# Mutating an antibody against a bacterial ferredoxin

The target was the ferredoxin subunit of the naphthalene 1,2-dioxygenase system from Burkholderiales.

Target sequence: MNWIKVASAQELSNDEAKTVNVAGHGVALFRIDDEFFATDSMCTHATALLSEGYIEDGCVECPLHQGRFDVRTGRAMCAPVTVDLRTHTVKREGDDIYVLSPASP

Starting Fv, with heavy (HC) and light (LC) chains each numbered sequentially: VH: QVQLQESGPGLVKPSQTLSLTCSFSGFSLSIDKMAVGWIRQPSGKGLEWLAHIRKDDVKKYNPSLKSRLTISKDTSKNQVSLKITSVTAADTAVYFCARLRFSLNALDSWGQGTLVTVSS VL: DIQMTQSTSSLSASVGDRVTITCRASQSVHNALNWYQQKPGKAVKLLIYWANRLQSGVPSRFSGSGSGTDYTLTISSLQQEDFATYFCQQRFEPPYTFGQGTKLEIK

Co-folded model of the target and the binder:
């Protein structure tokens, strides 16, 4: 429903991530090849923050296990993860990065 | 047994660079999914997270201090270093290093801390 | 930045008392909340991680609870060695901020 400013573009270099609140929802914000992407903050397999994961080739590795997700699509790429991440819509206006808040429950 | 120990200069003059070293044993940043972080505590005040670094050279810095902080590692020596440039009296604190375990999302082993005083 | 508030800076209690220490976050931290114990001359000790999980080697009289913005540390029967300063820390959103601490003193 609403666009929430979550970061300045200068806060992240390529292959970096940070966790942000978006209307009370936990979101991981990624910068990949100068574009910004967003997923749910938690790994779907284990209690782990994906912003602490290793990022390479457009994928993030869960910091607890070898499970990997495609950051752009949220797709679970390998065991032990089997459930895709929910993604969130991101837009950039100049240096400002926005995430579209999810609908209210 | 996991152990961490800080070493530092004790006394630093304003405008100089503060250099700290964390030496650790009982784990390795070269093969483990862990990080080493730095936390400080000014006298009579709370704890402030500064930075952490992991084996794949992923670093995070406290944004309010990022322009003055540099964290680095020497995995062959089991050491992590922190530099803080352009110090002032506000940088006087006890400095701790600690192991971050990602499975816990927590600092599960801390050094004893080392006092650094910034004084002219 | 997410501010962590421990509304009580000092608390007096007797051995055997049940003690509750509170921590409030300015935004939801989604259970990424840890509790630490600090004593003079000793290394800081992790007690609770992920809001309610007990660290290995920590006595079971310690427990954590809460969610969202409101978290508590409980000591079910206070022992002599538990007199210390207790800090919460959120590790959801950097900077990973700490509460100001609650000093638990002998009554």
């Amino acid at each position: 429903m609403n666009w929430i400013k979550v970061a300045s573009a200068q806060e992240l270099s390529n292959d970096e991530a940070k966790t942000v609140n978006v209307a009370g929802h936990g979101v991981a914000l990624f910068r990949i090849d100068d574009e910004f992407f967003a997923t749910d903050s938690m790994c779907t397999h284990a209690t782990a923050l994906l912003s602490e994961g290793y990022i390479e080739d457009g994928c993030v590795e869960c910091p607890l296990h070898q499970g990997r997700f495609d950051v752009r699509t949220g797709r679970a790429m390998c065991a032990p993860v089997t459930v895709d991440l929910r993604t969130h819509t991101v837009k950039r206006e100049g240096d400002d990065i926005y995430v579209l808040s999810p609908a209210s429950p | 047994q996991v152990q961490l120990q800080e070493s530092g200069p004790g006394l630093v003059k304003p405008s100089q660079t503060l250099s700290l070293t964390c030496s650790f044993s009982g784990f390795s940043l070269s093969i483990d999914k862990m990080a080493v972080g730095w936390i400080r505590q000014p006298s009579g005040k709370g704890l402030e997270w500064l930075a952490h670094i992991r084996k794949d050279d992923v670093k995070k810095y406290n944004p309010s201090l990022k322009s003055r902080l540099t964290i680095s590692k020497d995995t062959s020596k089991n050491q992590v270093s922190l530099k803080i440039t352009s110090v002032t009296a506000a940088d006087t604190a006890v400095y701790f290093c600690a192991r971050l375990r990602f499975s816990l999302n927590a600092l599960d082993s801390w050094g004893q801390g080392t006092l650094v005083t910034v004084s002219s | 930045d997410i501010q962590m508030t421990q509304s009580t800076s000092s608390l007096s209690a007797s051995v055997g008392d049940r003690v509750t220490i509170t921590c409030r976050a300015s935004q939801s931290v989604h259970n990424a909340l840890n509790w630490y114990q600090q004593k003079p001359g000793k290394a800081v000790k992790l007690l609770i991680y992920w809001a309610n999980r007990l660290q290995s080697g920590v006595p079971s009289r310690f427990s954590g609870s809460g969610s969202g913005t409101d978290y508590t540390l409980t000591i079910s029967s206070l022992q002599q060695e538990d007199f210390a300063t207790y800090f919460c820390q959120q590790r959801f959103e950097p900077p990973y901020t700490f509460g100001q601490g609650t000093k638990l003193e002998i009554k």

All structures and binding effects here came from computation, not measurement.

## Design 1: LC E93Q

LC E93, in CDR-L3, rested against target T19. Swapping it for glutamine left predicted affinity about the same. Q93 added contact with target K18 and a hydrogen bond to the T19 backbone, but the starting design remained the running best.

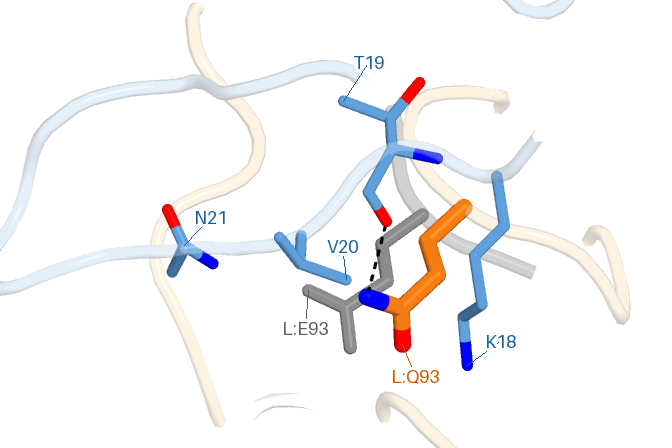
LC E93Q beside target K18 and T19, with the old side chain gray, the new one orange and target residues blue. Throughout, dashed lines are the polar contacts of just the one model drawn; a bond that most other predictions lack is treated as absent in the text.

## Design 2: HC K33L/LC F92S

HC K33, in CDR-H1, formed a salt bridge with target E61 and a hydrogen bond to the H65 backbone. LC F92, in CDR-L3, lay against target T19, G26 and L49, its backbone hydrogen-bonded to T19. The pair was strongly disfavored by the calculation. No reliable binding pose emerged, and the two mutations' effects could not be separated.

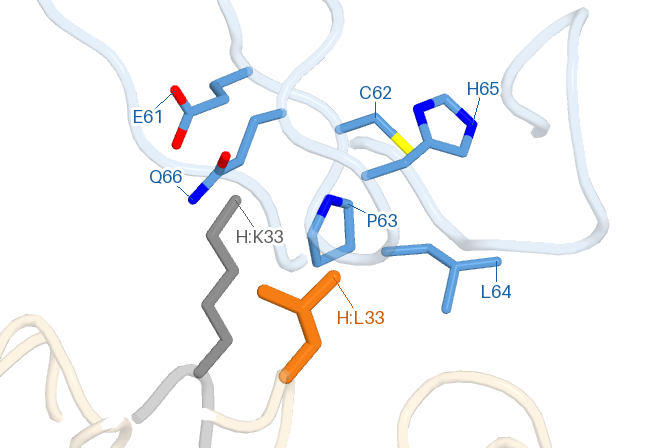
HC K33L with target E61 through Q66.

## Design 3: LC W50R

LC W50, in CDR-L2, sat against target M42 and T47. With arginine there, predicted affinity decreased sharply. The complex could not be modelled confidently, but a flexible, charged side chain probably replaced the broad aromatic surface poorly.

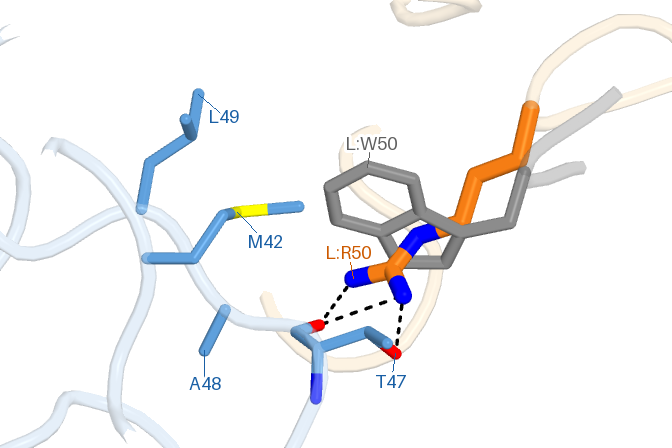
LC W50R near target M42 and T47.

## Design 4: HC F102N

HC F102, in CDR-H3, contacted target E52 and P63. Asparagine was computed to be roughly neutral and was not kept. It only grazed the target, so either the ring contributed little or new contacts elsewhere, including HC K33 and R54 against target Y54, compensated.

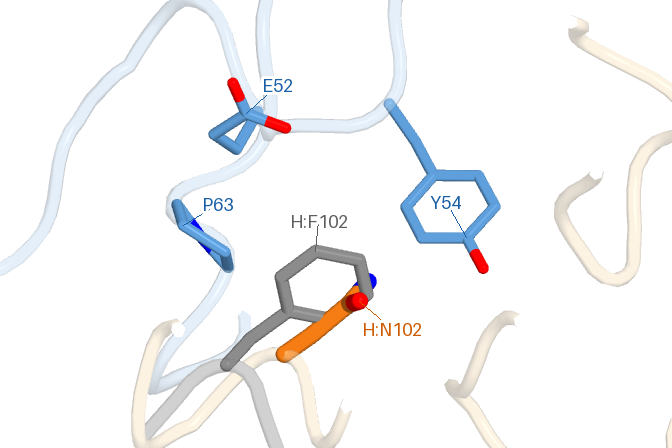
HC F102N with target E52, Y54 and P63.

## Design 5: HC D56N/LC P94A

HC D56, in CDR-H2, leaned on target Y54, while LC P94, in CDR-L3, brushed target K18 and T19. Predicted affinity increased greatly, and this design became the running best.

HC N56 still touched target Y54, and LC A94 made no consistent contact. Elsewhere, framework residue HC K66 gained a salt bridge to target E16, HC K33 lost its bonds to target E61 and H65, and LC F92 traded target L49 for N21. Removing a negative charge may have suited this acidic target, or removing proline may have relaxed the loop. Neither mutation was tried alone.

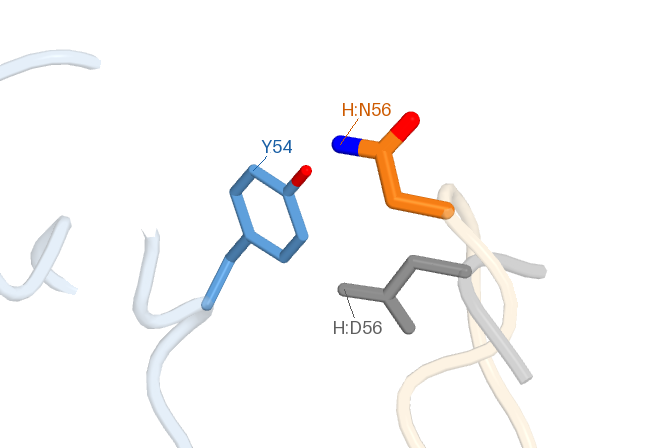
HC D56N beside target Y54.

## Design 6: HC K60F

HC K60, in CDR-H2, hydrogen-bonded to the backbones of target A17 and S51 and touched E52. Phenylalanine was computed to be unfavorable. It kept the E52 contact but could donate neither hydrogen bond, the likely source of the penalty.

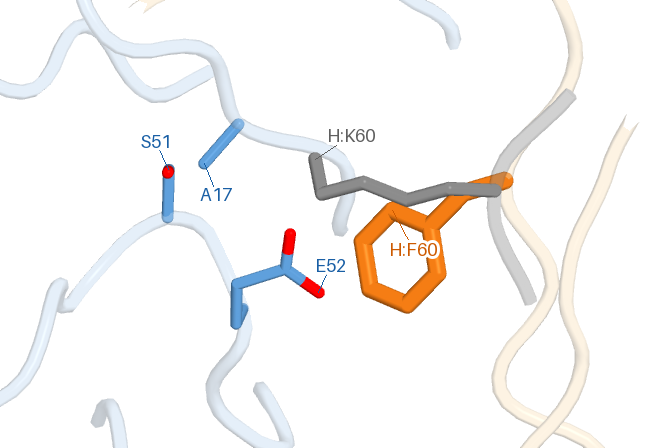
HC K60F with target A17, S51 and E52.

## Design 7: HC V58Y/LC F92L

HC V58, in CDR-H2, touched target Y54, and LC F92 now covered target T19, V20, N21 and G26. The calculation heavily disfavored this combination.

HC Y58 added a hydrogen bond to the target G53 backbone, but LC L92 reached only target T19 and L49. HC H52 also lost its hydrogen bond to target E52, as did HC K60 to target A17. These losses plausibly outweighed the gains, though either mutation could have been responsible.

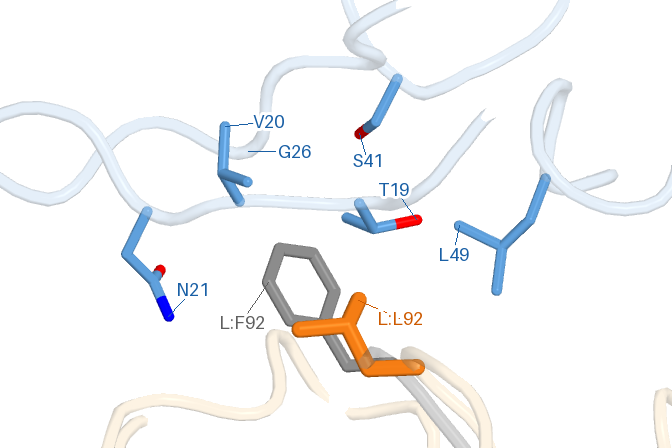
LC F92L with target T19, N21, G26 and L49.

## Design 8: LC E93Q

In the running best, now carrying HC D56N/LC P94A, LC E93 still rested on target T19. Glutamine was favored by the calculation and carried forward.

As in design 1, Q93 touched target K18 and hydrogen-bonded to the T19 backbone, so those contacts alone did not explain the different outcome. Its value apparently depended on the intervening mutations.

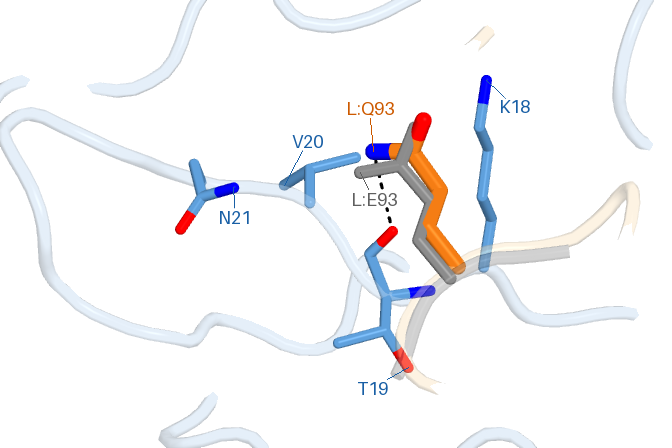
LC E93Q with target K18 through N21.

## Design 9: HC S103W

HC S103, in CDR-H3, only skimmed target L64. Predicted affinity decreased with tryptophan. W103 lay against target L64 and H65, so the contacts offered no clear explanation, although its bulk may have strained the loop.

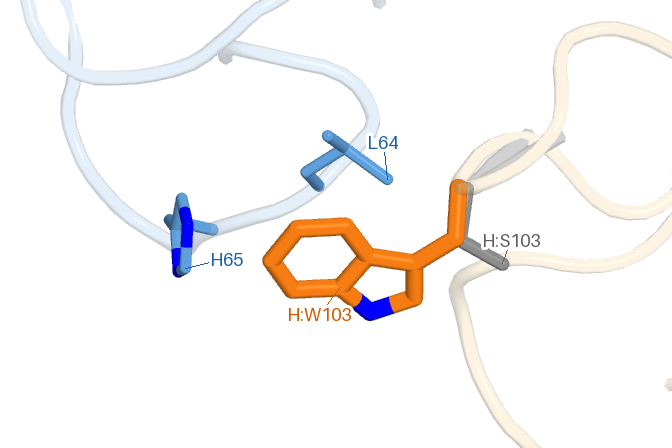
HC S103W beside target L64 and H65.

## Design 10: HC N105M

HC N105, also in CDR-H3, made marginal contact with target L49. The calculation disfavored methionine. M105 merely grazed target L49 and E52, while LC R91 lost its salt bridge to target E52. Disturbing that neighboring charge pair was the probable cost.

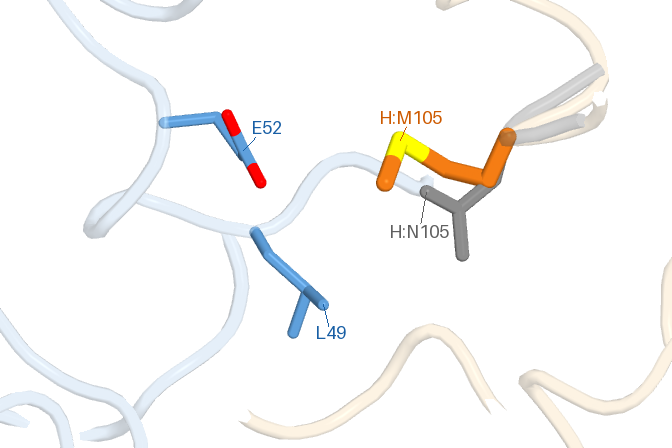
HC N105M near target L49 and E52.

## Design 11: LC F92N

LC F92 spanned target T19, V20, N21 and G26. Asparagine was computed to be highly unfavorable. The backbone hydrogen bond to T19 survived, but the packing vanished, and LC Q93 lost its target K18 contact and its own hydrogen bond. A small polar side chain seemed unable to cover this stretch of the target's strands.

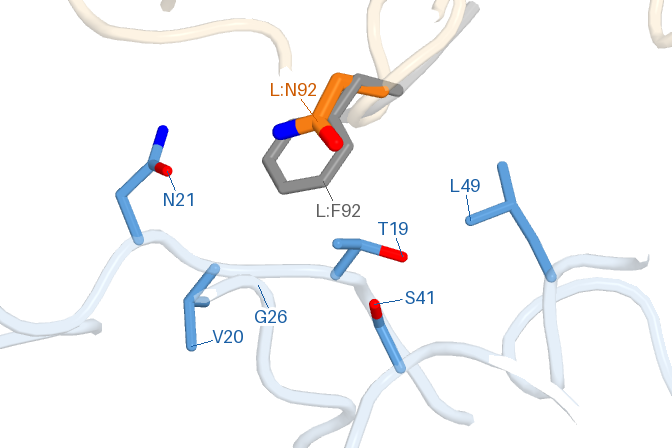
LC F92N with target T19, V20, N21 and G26.

## Design 12: LC H30L

LC H30, in CDR-L1, hydrogen-bonded to target N21 and touched H25. Leucine decreased predicted affinity. It contacted target G24 and H25, but both its position and LC Q27 lost their hydrogen bonds to target N21, suggesting that this asparagine needed polar partners.

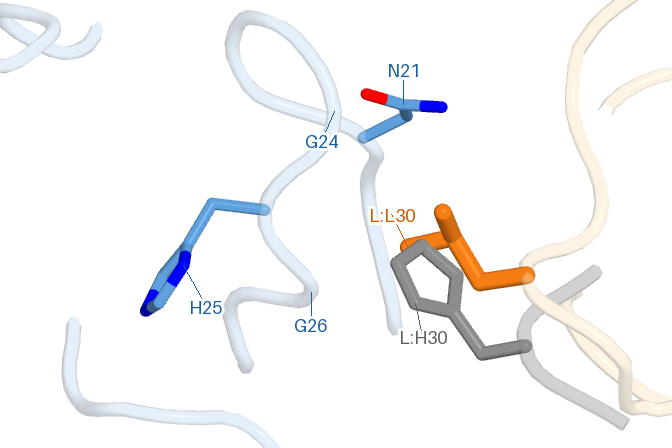
LC H30L near target N21, G24 and H25.

## Design 13: HC R54K

HC R54, in CDR-H2, hydrogen-bonded to the backbones of target E52 and P63. Lysine caused a large decrease in predicted affinity. The antibody adopted a different pose, with HC K54 against target Y54 and bonded to the I55 backbone. Charge alone was evidently insufficient, perhaps because arginine's wide guanidinium group could bridge carbonyls that lysine's amine could not.

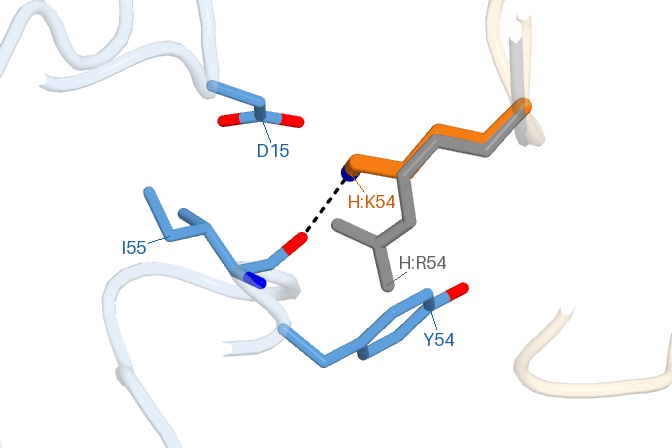
HC R54K near target D15, Y54 and I55, with the old binder laid onto the new pose.

## Design 14: LC A94L

LC A94, in CDR-L3, lay just within reach of target K18. Leucine made little computed difference and was not adopted. It too scarcely touched K18, suggesting little role for this side chain in the interface.

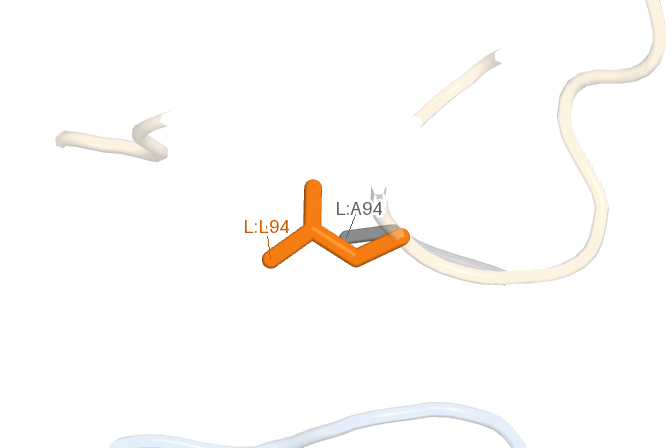
LC A94L, with no target residue close enough to draw.

## Design 15: HC N56I

HC N56, in CDR-H2, sat against target Y54. Predicted affinity held steady with isoleucine, so asparagine stayed. I56 made the same contact, implying that the amide group was not essential.

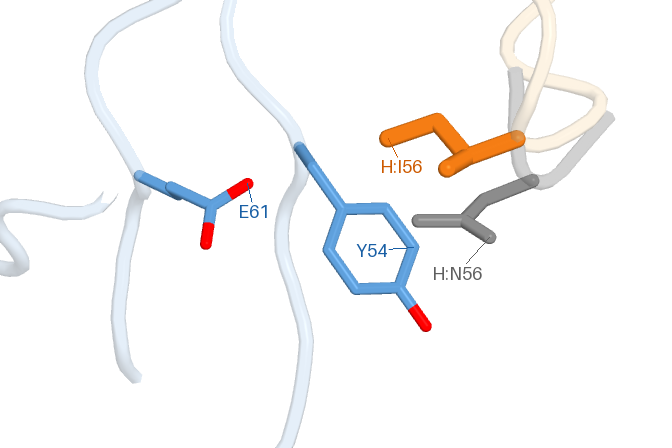
HC N56I with target Y54 and E61.

## Design 16: HC R101D

HC R101, in CDR-H3, had no persistent contact with the target. Aspartate was computed to be favorable and joined the running best. D101 had no persistent contact either, leaving the gain unexplained. An indirect effect on loop shape was one possibility.

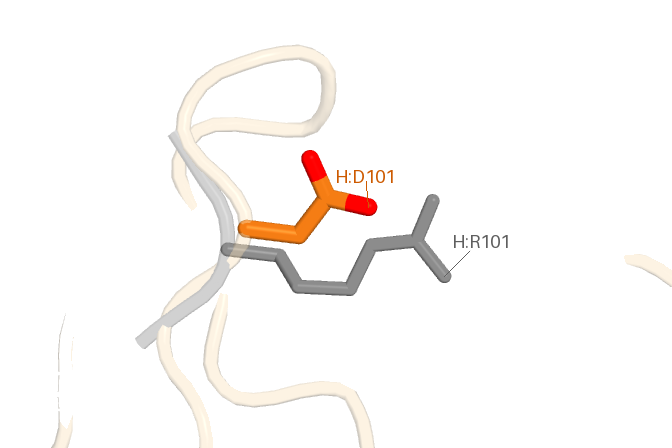
HC R101D, with no target residue near enough to show.

## Design 17: LC F92S

LC F92 still covered target T19, V20, N21 and G26. With serine, predicted affinity decreased steeply, and no dependable pose was found. Loss of the aromatic surface was again the likely cause, and might by itself have accounted for design 2.

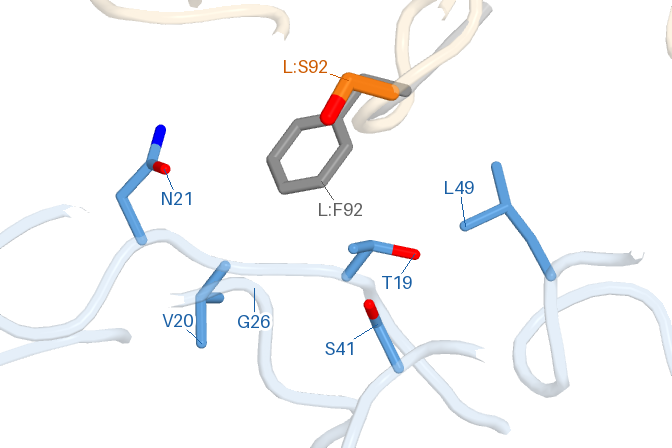
LC F92S laid onto the earlier design's pose, near target T19, V20, N21 and G26.

## The final design

Design 16 was the overall best, carrying HC D56N/R101D and LC E93Q/P94A. The calculation strongly favored it over the start, and its interface was predicted with confidence.

Final sequence: VH: QVQLQESGPGLVKPSQTLSLTCSFSGFSLSIDKMAVGWIRQPSGKGLEWLAHIRKNDVKKYNPSLKSRLTISKDTSKNQVSLKITSVTAADTAVYFCARLDFSLNALDSWGQGTLVTVSS VL: DIQMTQSTSSLSASVGDRVTITCRASQSVHNALNWYQQKPGKAVKLLIYWANRLQSGVPSRFSGSGSGTDYTLTISSLQQEDFATYFCQQRFQAPYTFGQGTKLEIK

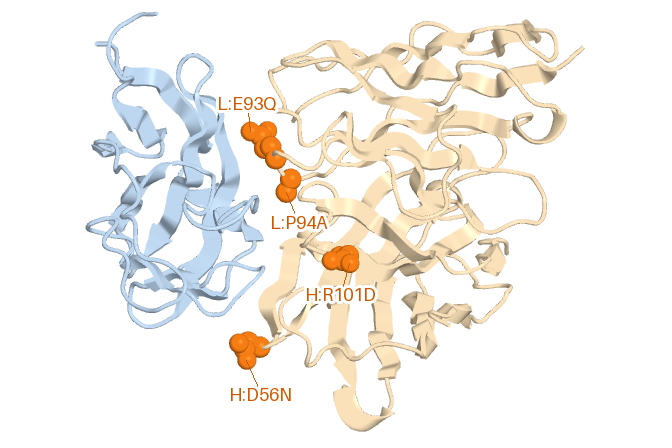
The final complex, with the target pale blue, the binder pale orange and side chains that differ from the start as orange spheres.

## What this target wants from a binder

On the light chain, the predictions favored large aromatic side chains: F92 across target T19, V20, N21 and G26, and W50 against target M42 and T47. They also preferred a hydrogen-bonding residue at LC 30 for target N21 and, once HC D56N/LC P94A was present, glutamine at LC 93.

On the heavy chain, they favored R54 and K60 as hydrogen-bond donors to the target's backbone. HC H52, LC R91 and LC Y96 held target E52. These were never mutated, but designs that broke their bonds to it were disfavored.

HC 56 accepted asparagine or isoleucine, LC 94 alanine or leucine, and HC 102 phenylalanine or asparagine. At HC 101, aspartate was preferred to arginine for unclear reasons. The calculations argued against removing the light chain's two aromatic anchors, swapping hydrogen-bond donors for hydrophobic groups, treating lysine as a stand-in for HC R54, and adding bulk at HC 103 or 105.